# Nanobody design against an ArsR family regulator

A binder at this site has to cover a surface where charged, polar and hydrophobic side chains lie close together across helices, strands and loops. Burying the hydrophobic groups is worthwhile only if their polar neighbors find partners to replace the water they lose. The target was an ArsR family transcriptional regulator from Desulfovibrionaceae, possibly just one domain of it. All structures and outcomes here were computed, and none was tested in the laboratory.

Target sequence: MSKHYPEEVTESLRLHVLRSLVEVGGTTNDSILLTRAHKYAFESFGRDRFRAELRWMERNGLIEFKQIEDSDCYRVELLDYGNDVCHGREMLDGVQNPMLRR

Starting nanobody: QVQLVESGGGLVQAGGSLRLSCAASGSIGSIELMGWYRQAPGKERELVAAILSDGEIIYADSVKGRFTISRDNAKNTVYLQMNSLKPEDTAVYYCNFITSSYRGGEKDFYEYWGKGTPVTVSS

Modelled complex:
């Protein structure tokens, strides 16, 4: 089944988020992740859309995505499954295959 | 109880330069990101530049080669050197700090914004 162009961009964003989490040591805040994503040509993703993607990733067991008490900040933590998907030890439809080029 | 104190904005001719600075006051935990955003009239706030705790620096494509972000960790201060300014750089510039601390064994994050400093570049 061929993928639509918007799905490929979204799947690439999700992999980028996983890679960013690995690079920063597994736990960070959603604004830091968005800032990193904007560096890699995901500037078209606004904060609301980006948070929707993080929630998708949480629903699929890749991350924990928790609002910090009484703030507009979210804590994002890489889970074991997310680490496995990021490194190609597991595969998940909806995340770009890390073993392919790009 | 962190306060961000911005300075350095103003009116400048096209081709000119400005240097913005922003210092955090108070006890602020571990700094994860220091950055600058800007918002022009009728437009959304956009990232200009950021420095992450590991030293990685990020610039918007529109400012690469003209703007330089730097920091003084001892003073919890971030700077933005803006060279070769253009009228399209006219905006209110906001500094942004993201910090972290541990609470009950969990790492929590806190986001702070300055009040903004206007920059006007005349042609």
């Amino acid at each position: 089944m061929s993928k639509h162009y918007p799905e490929e961009v979204t799947e690439s964003l999700r992999l980028h988020v996983l890679r960013s989490l690995v690079e920063v040591g597994g736990t960070t805040n959603d604004s830091i992740l968005l800032t990193r994503a904007h560096k890699y040509a995901f500037e078209s993703f606004g904060r609301d859309r980006f948070r929707a993607e993080l929630r998708w990733m949480e629903r699929n067991g890749l991350i924990e995505f928790k609002q910090i008490e009484d703030s507009d900040c979210y804590r994002v933590e890489l889970l074991d499954y997310g680490n496995d998907v990021c490194h190609g030890r597991e595969m998940l439809d909806g995340v770009q295959n890390p073993m392919l080029r790009r | 109880q962190v306060q961000l104190v911005e300075s350095g904005g103003g009116l400048v001719q096209a081709g000119g330069s400005l240097r913005l600075s922003c210092a955090a006051s108070g006890s602020i935990g571990s700094i994860e990101l220091m950055g600058w955003y800007r918002q022009a009239p009728g437009k959304e706030r956009e990232l200009v530049a950021a420095i992450l705790s590991d030293g990685e620096i990020i610039y918007a494509d529109s400012v690469k080669g003209r703007f330089t972000i730097s920091r003084d960790n001892a003073k919890n201060t971030v700077y933005l050197q803006m060279n070769s300014l253009k009228p399209e750089d006219t905006a209110v510039y906001y500094c942004n700090f993201i910090t972290s601390s541990y609470r009950g064994g969990e790492k929590d994050f806190y986001e702070y914004w300055g009040k903004g400093t206007p920059v006007t570049v005349s042609s």

Residues are numbered sequentially along each chain, without an antibody numbering scheme. Every mutation was in the nanobody, and each candidate was built from and compared with the working design, the best one so far. Initially this was the starting nanobody, which could not be placed reliably on the target.

## 1. E56N/K107W

The first candidate removed charges from CDR2 and CDR3, at positions with no established contacts. Predicted binding was reduced. The binding mode stayed uncertain, and neither mutation could be singled out.

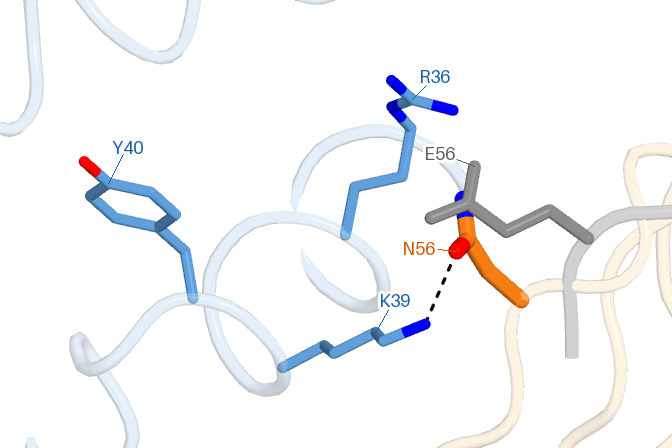
E56N is shown near target R36, K39 and Y40, with the old side chain gray, the new one orange and target residues blue, as in all the close-ups. Throughout, dashed lines are the polar contacts of just the one model drawn; some don't hold up in repeat predictions, and the text doesn't count them.

## 2. E111Y

Tyrosine replaced a CDR3 glutamate whose partners were unknown. The result was a predicted loss. Trading the charge for a ring produced no dependable placement from which to read a cause.

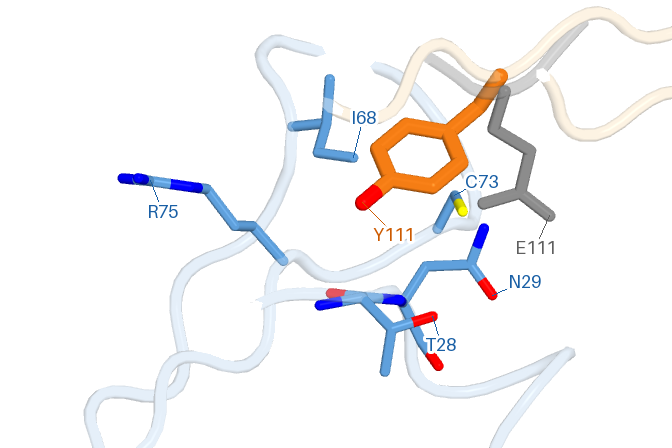
E111Y is shown with target T28, N29, I68, C73 and R75, the old binder overlaid on the new pose.

## 3. F109R

The CDR3 phenylalanine, also without assigned contacts, became a flexible, positively charged arginine. The modelled interaction got weaker. Losing an aromatic surface may have mattered, but the complex was too uncertain to tell.

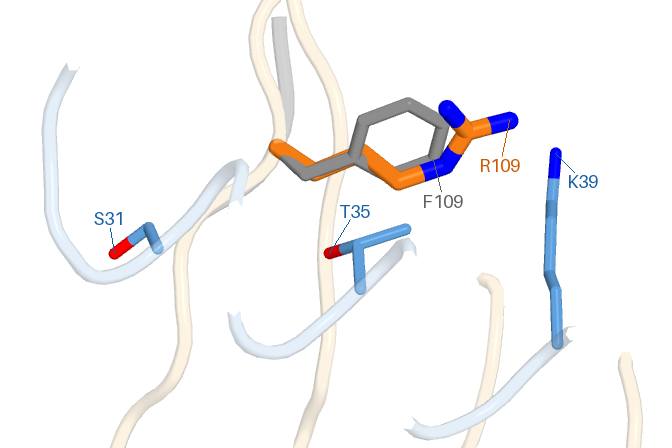
F109R appears beside target S31, T35 and K39, with the old binder superimposed on the new pose.

## 4. I98L

This mutation moved the branch point of a hydrophobic CDR3 side chain that had no known partner. It was computed to be unfavorable. The nanobody still lacked a settled position, leaving the result unexplained.

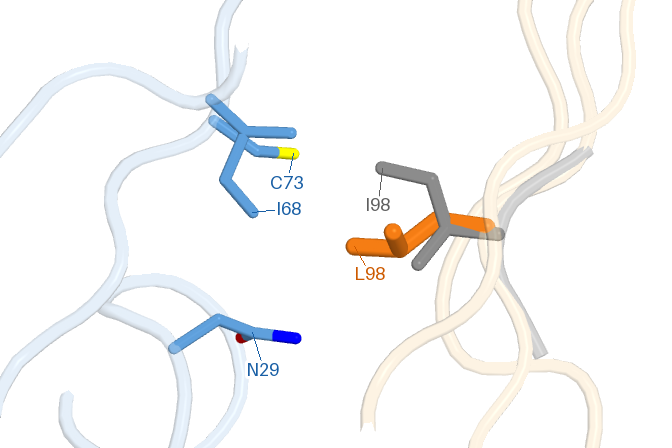
I98L is drawn with target N29, I68 and C73, the old binder laid over the new pose.

## 5. I58Q

In CDR2, an isoleucine with undetermined contacts gave way to polar glutamine. This was predicted to destabilize the complex. A preference for a nonpolar side chain was plausible, though no trustworthy structure supported it.

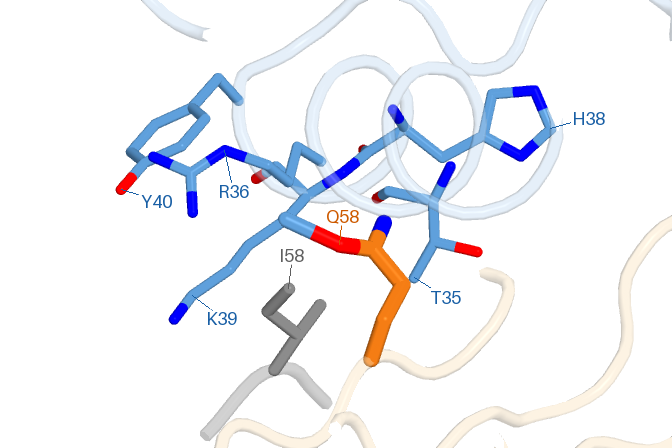
I58Q is shown near target T35, R36, H38, K39 and Y40.

## 6. F109Y

A hydroxyl was added to the ring of nanobody F109, whose surroundings remained undefined. Predicted binding was again reduced, and no reliable pose emerged. The working design was still the starting sequence.

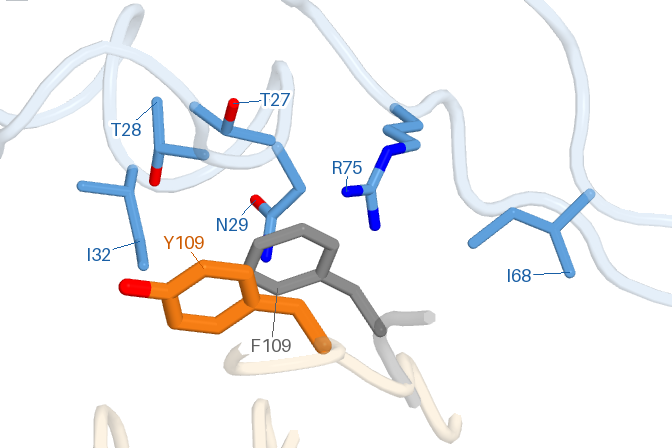
F109Y is shown among target T27, T28, N29, I32, I68 and R75.

## 7. I58V/I98V

Two isoleucines without established contacts, in CDR2 and CDR3, each lost one carbon. The pair brought a large predicted gain and became the working design.

The nanobody now had a defined position. Its V58 rested against T35, H38 and K39 on a target helix, while its V98 met target N29 and I32. Valine keeps isoleucine's branching and hydrophobicity with less bulk, which may have let the surfaces approach more closely. That would fit the losses with the longer glutamine and leucine, but neither valine was tested alone.

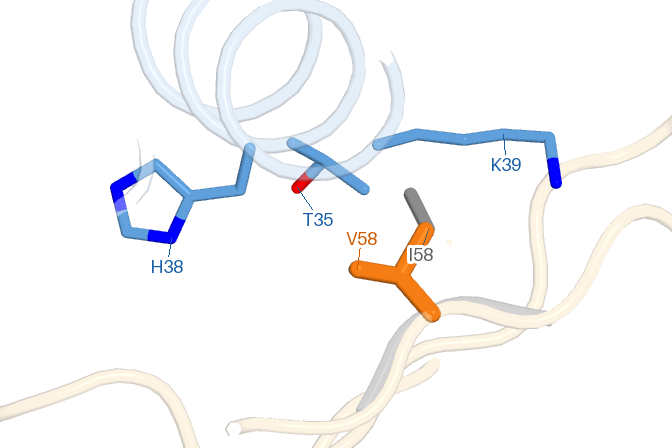
I58V is shown against target T35, H38 and K39, with the old binder overlaid on the new pose.

## 8. E56Y/V58E

Both mutations were in CDR2, where E56 lay against target K39 and V58 against target T35, H38 and K39. The modelled interaction got much weaker.

Y56 touched target T35 and K39, while E58 contacted only H38, forming a hydrogen bond. Nanobody D54 gained a salt bridge to target K39, but framework residues E44, L47 and D61 lost contacts with target D48, H38 and E43, respectively. A charge in place of the compact valine may have shifted the nanobody, although the tyrosine could share responsibility.

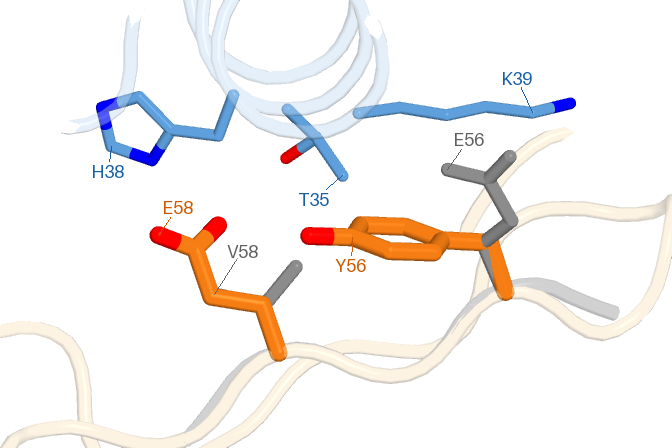
V58E and E56Y are drawn with target T35, H38 and K39, the old binder superimposed on the new pose.

## 9. E56Q/K107L

This candidate neutralized E56, which contacted target K39, and CDR3 K107, which only grazed target T27 and R75. It was computed to be unfavorable.

Q56 merely brushed target R36 and K39, and L107 made a backbone hydrogen bond to target R75. Removing an acid beside two basic residues probably cost some attraction, but the two mutations were not separated.

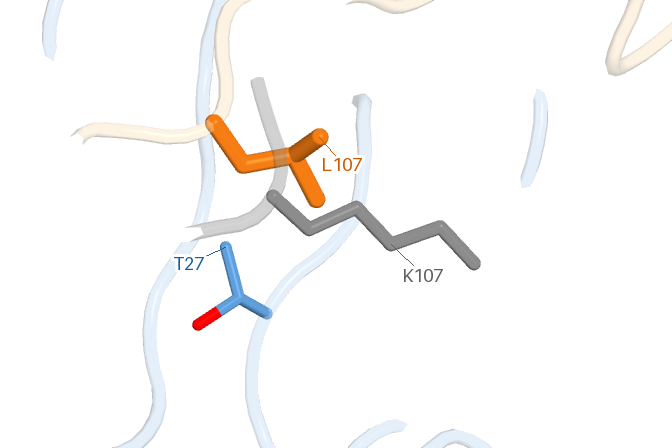
K107L is shown beside target T27.

## 10. F109W

In the working design, F109 sat against target T27, T28, N29 and I32. Enlarging it to tryptophan improved predicted binding, and the mutation was kept.

W109 retained target T27, T28 and N29, left I32, reached I68 and R75, and made a backbone hydrogen bond to S71. Nanobody D108 gained contact with target I68 and a salt bridge to R75. Nanobody E32 and V98 lost contacts with target I32 and N29, respectively, and nanobody E111 exchanged one acidic target neighbor, D30, for another, D72. The broad indole probably spanned the strands and adjacent loop better. Tyrosine had not helped in the starting background, so added size alone was not a sufficient explanation.

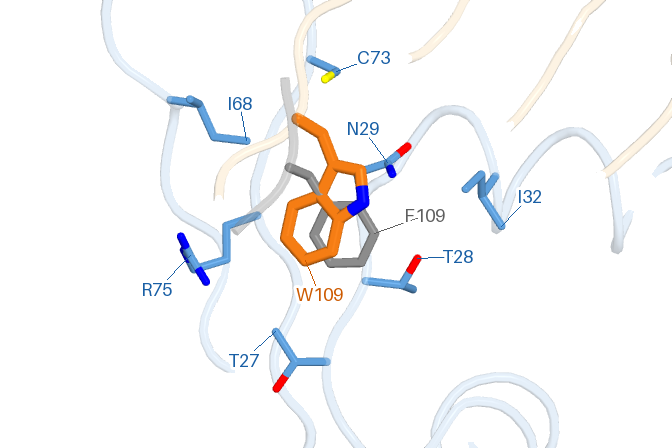
F109W is shown among target T27, T28, N29, I32, I68, C73 and R75.

## 11. Y110L

The next CDR3 residue, Y110, leaned on S71 in a target loop. Substituting leucine caused a large predicted loss.

L110 had no persistent target contact. Nanobody D108 and W109 both left target I68, and W109 lost its backbone bond to S71. Nanobody V98 touched target I32, while E111 moved near the like-charged target D30. The spreading effects suggested that the tyrosine had helped position its CDR3 neighbors.

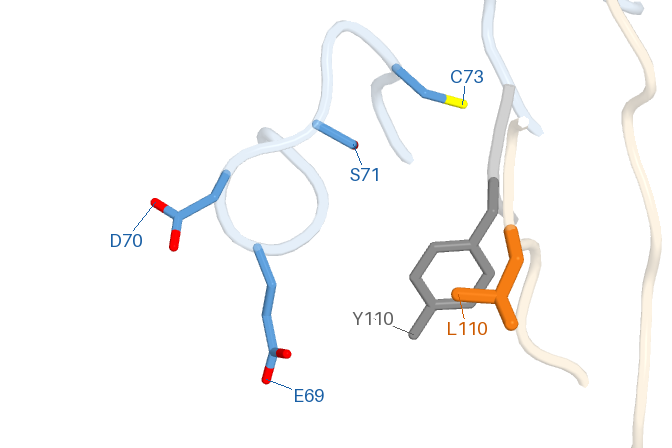
Y110L is shown near target E69, D70, S71 and C73.

## 12. L33K

CDR1 L33, in contact with I32 and T35 on the target helix, became lysine. The mutation was predicted to stabilize the complex and joined the working design.

K33 preserved both contacts and added hydrogen bonds to target S31 and T35. Nanobody D54 also formed a salt bridge with target R36, and W109 reached target C73. Lysine probably suited this spot because its hydrocarbon stem could stand in for leucine while its small amino tip engaged the hydroxyls.

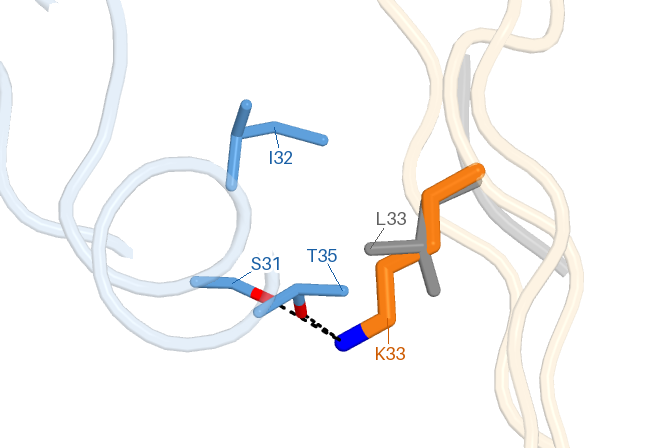
L33K is shown with target S31, I32 and T35.

## 13. K33R

Arginine replaced the lysine that touched target I32 and hydrogen-bonded to S31 and T35. Predicted binding was sharply reduced, so lysine stayed.

R33 kept those interactions and added a bond to the target S31 backbone. Nanobody V98 and Y110 also picked up target I32 and D70, respectively. These contacts did not explain the loss. The bulkier guanidinium may have fitted poorly despite its extra bond.

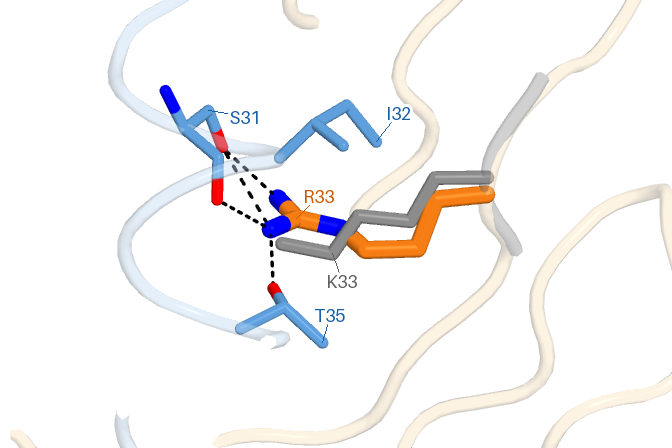
K33R is drawn beside target S31, I32 and T35.

## 14. W109I

W109 covered target T27, T28, N29, I68 and C73, with its backbone bonded to S71. Changing it to isoleucine was predicted to destabilize the complex severely.

The nanobody could no longer be placed reliably. A small aliphatic group presumably could not replace the broad ring, suggesting that hydrophobicity alone was insufficient here.

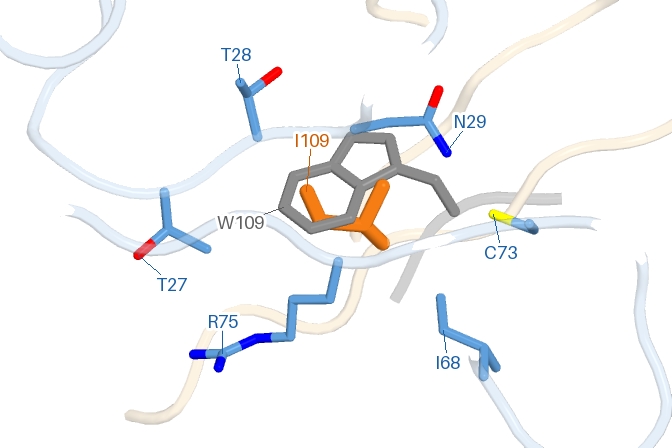
W109I is shown among target T27, T28, N29, I68, C73 and R75.

## 15. Y59L

Leucine replaced CDR2 Y59, which had only marginal contact with target E43. Predicted binding was essentially unchanged, and the working design kept its tyrosine. L59 was equally peripheral, so this side chain probably contributed little to the interface.

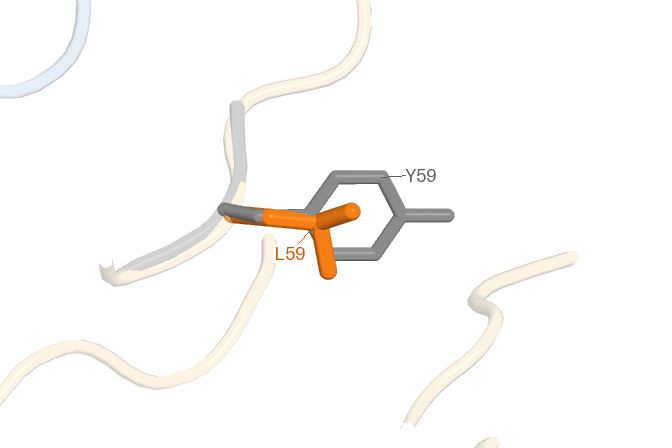
Y59L is shown with no target residue near enough to be drawn.

## 16. K33T/D108I

K33 bonded to target S31 and T35 and touched I32, while CDR3 D108 met target I68 and formed a salt bridge with R75. Replacing both was computed to be strongly unfavorable.

T33 retained only target I32, and I108 scarcely reached target I68. The salt bridge from nanobody D54 to target R36 disappeared, as did side contacts from nanobody D61 to target E43 and from W109 to target C73. Threonine was probably too short to reach the hydroxyls, and isoleucine could not pair with arginine, but their shares of the loss were unknown.

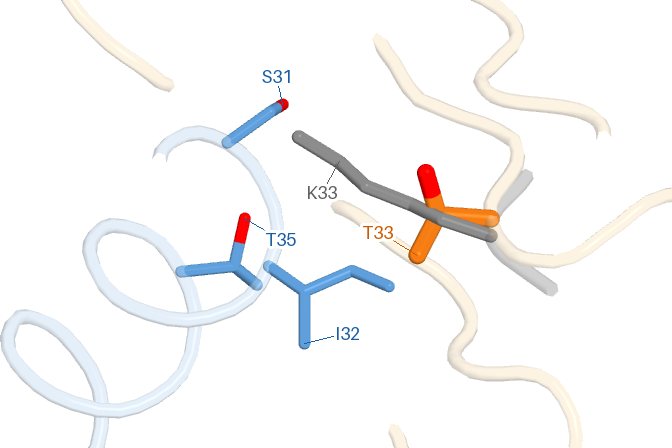
K33T is shown with target S31, I32 and T35.

## The resulting design

Candidate 12 was the best overall, carrying L33K/I58V/I98V/F109W. Its predicted binding was greatly improved over the start, and its interface was modelled with confidence.

Final nanobody: QVQLVESGGGLVQAGGSLRLSCAASGSIGSIEKMGWYRQAPGKERELVAAILSDGEIVYADSVKGRFTISRDNAKNTVYLQMNSLKPEDTAVYYCNFVTSSYRGGEKDWYEYWGKGTPVTVSS

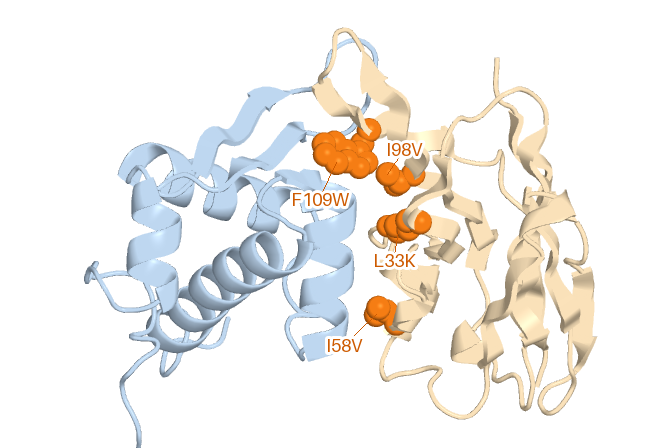
The whole final complex is shown with the target pale blue, the binder pale orange and the side chains that differ from the start as orange spheres.

## What this target wants from a binder

Along the target helix, the predictions favored lysine at nanobody position 33, lying against target I32 and bonding to S31 and T35. They also favored compact valines at nanobody positions 58 and 98, supported only as a pair, with V58 covering target T35, H38 and K39. Over the target strands and loop, they favored tryptophan at nanobody position 109, with Y110 beside it against target S71.

Nanobody acids complemented the target's basic residues in the final model: D54 and E56 paired with R36, E56 with K39, E106 and D108 with R75, and E111 with R47. Their individual contributions to that interface were not isolated. Nanobody D61 and E111 remained near like charges, target E43 and D72, while position 59 appeared tolerant.

The predictions argued against arginine at nanobody position 33, aliphatic replacements for W109 or Y110, and polar or charged groups at 58. Candidates that removed the acid at 56 or 108 also lost ground, always alongside a second mutation. Keeping the aromatic CDR3 pair and a well-fitted lysine was favored over simply adding hydrogen bonds.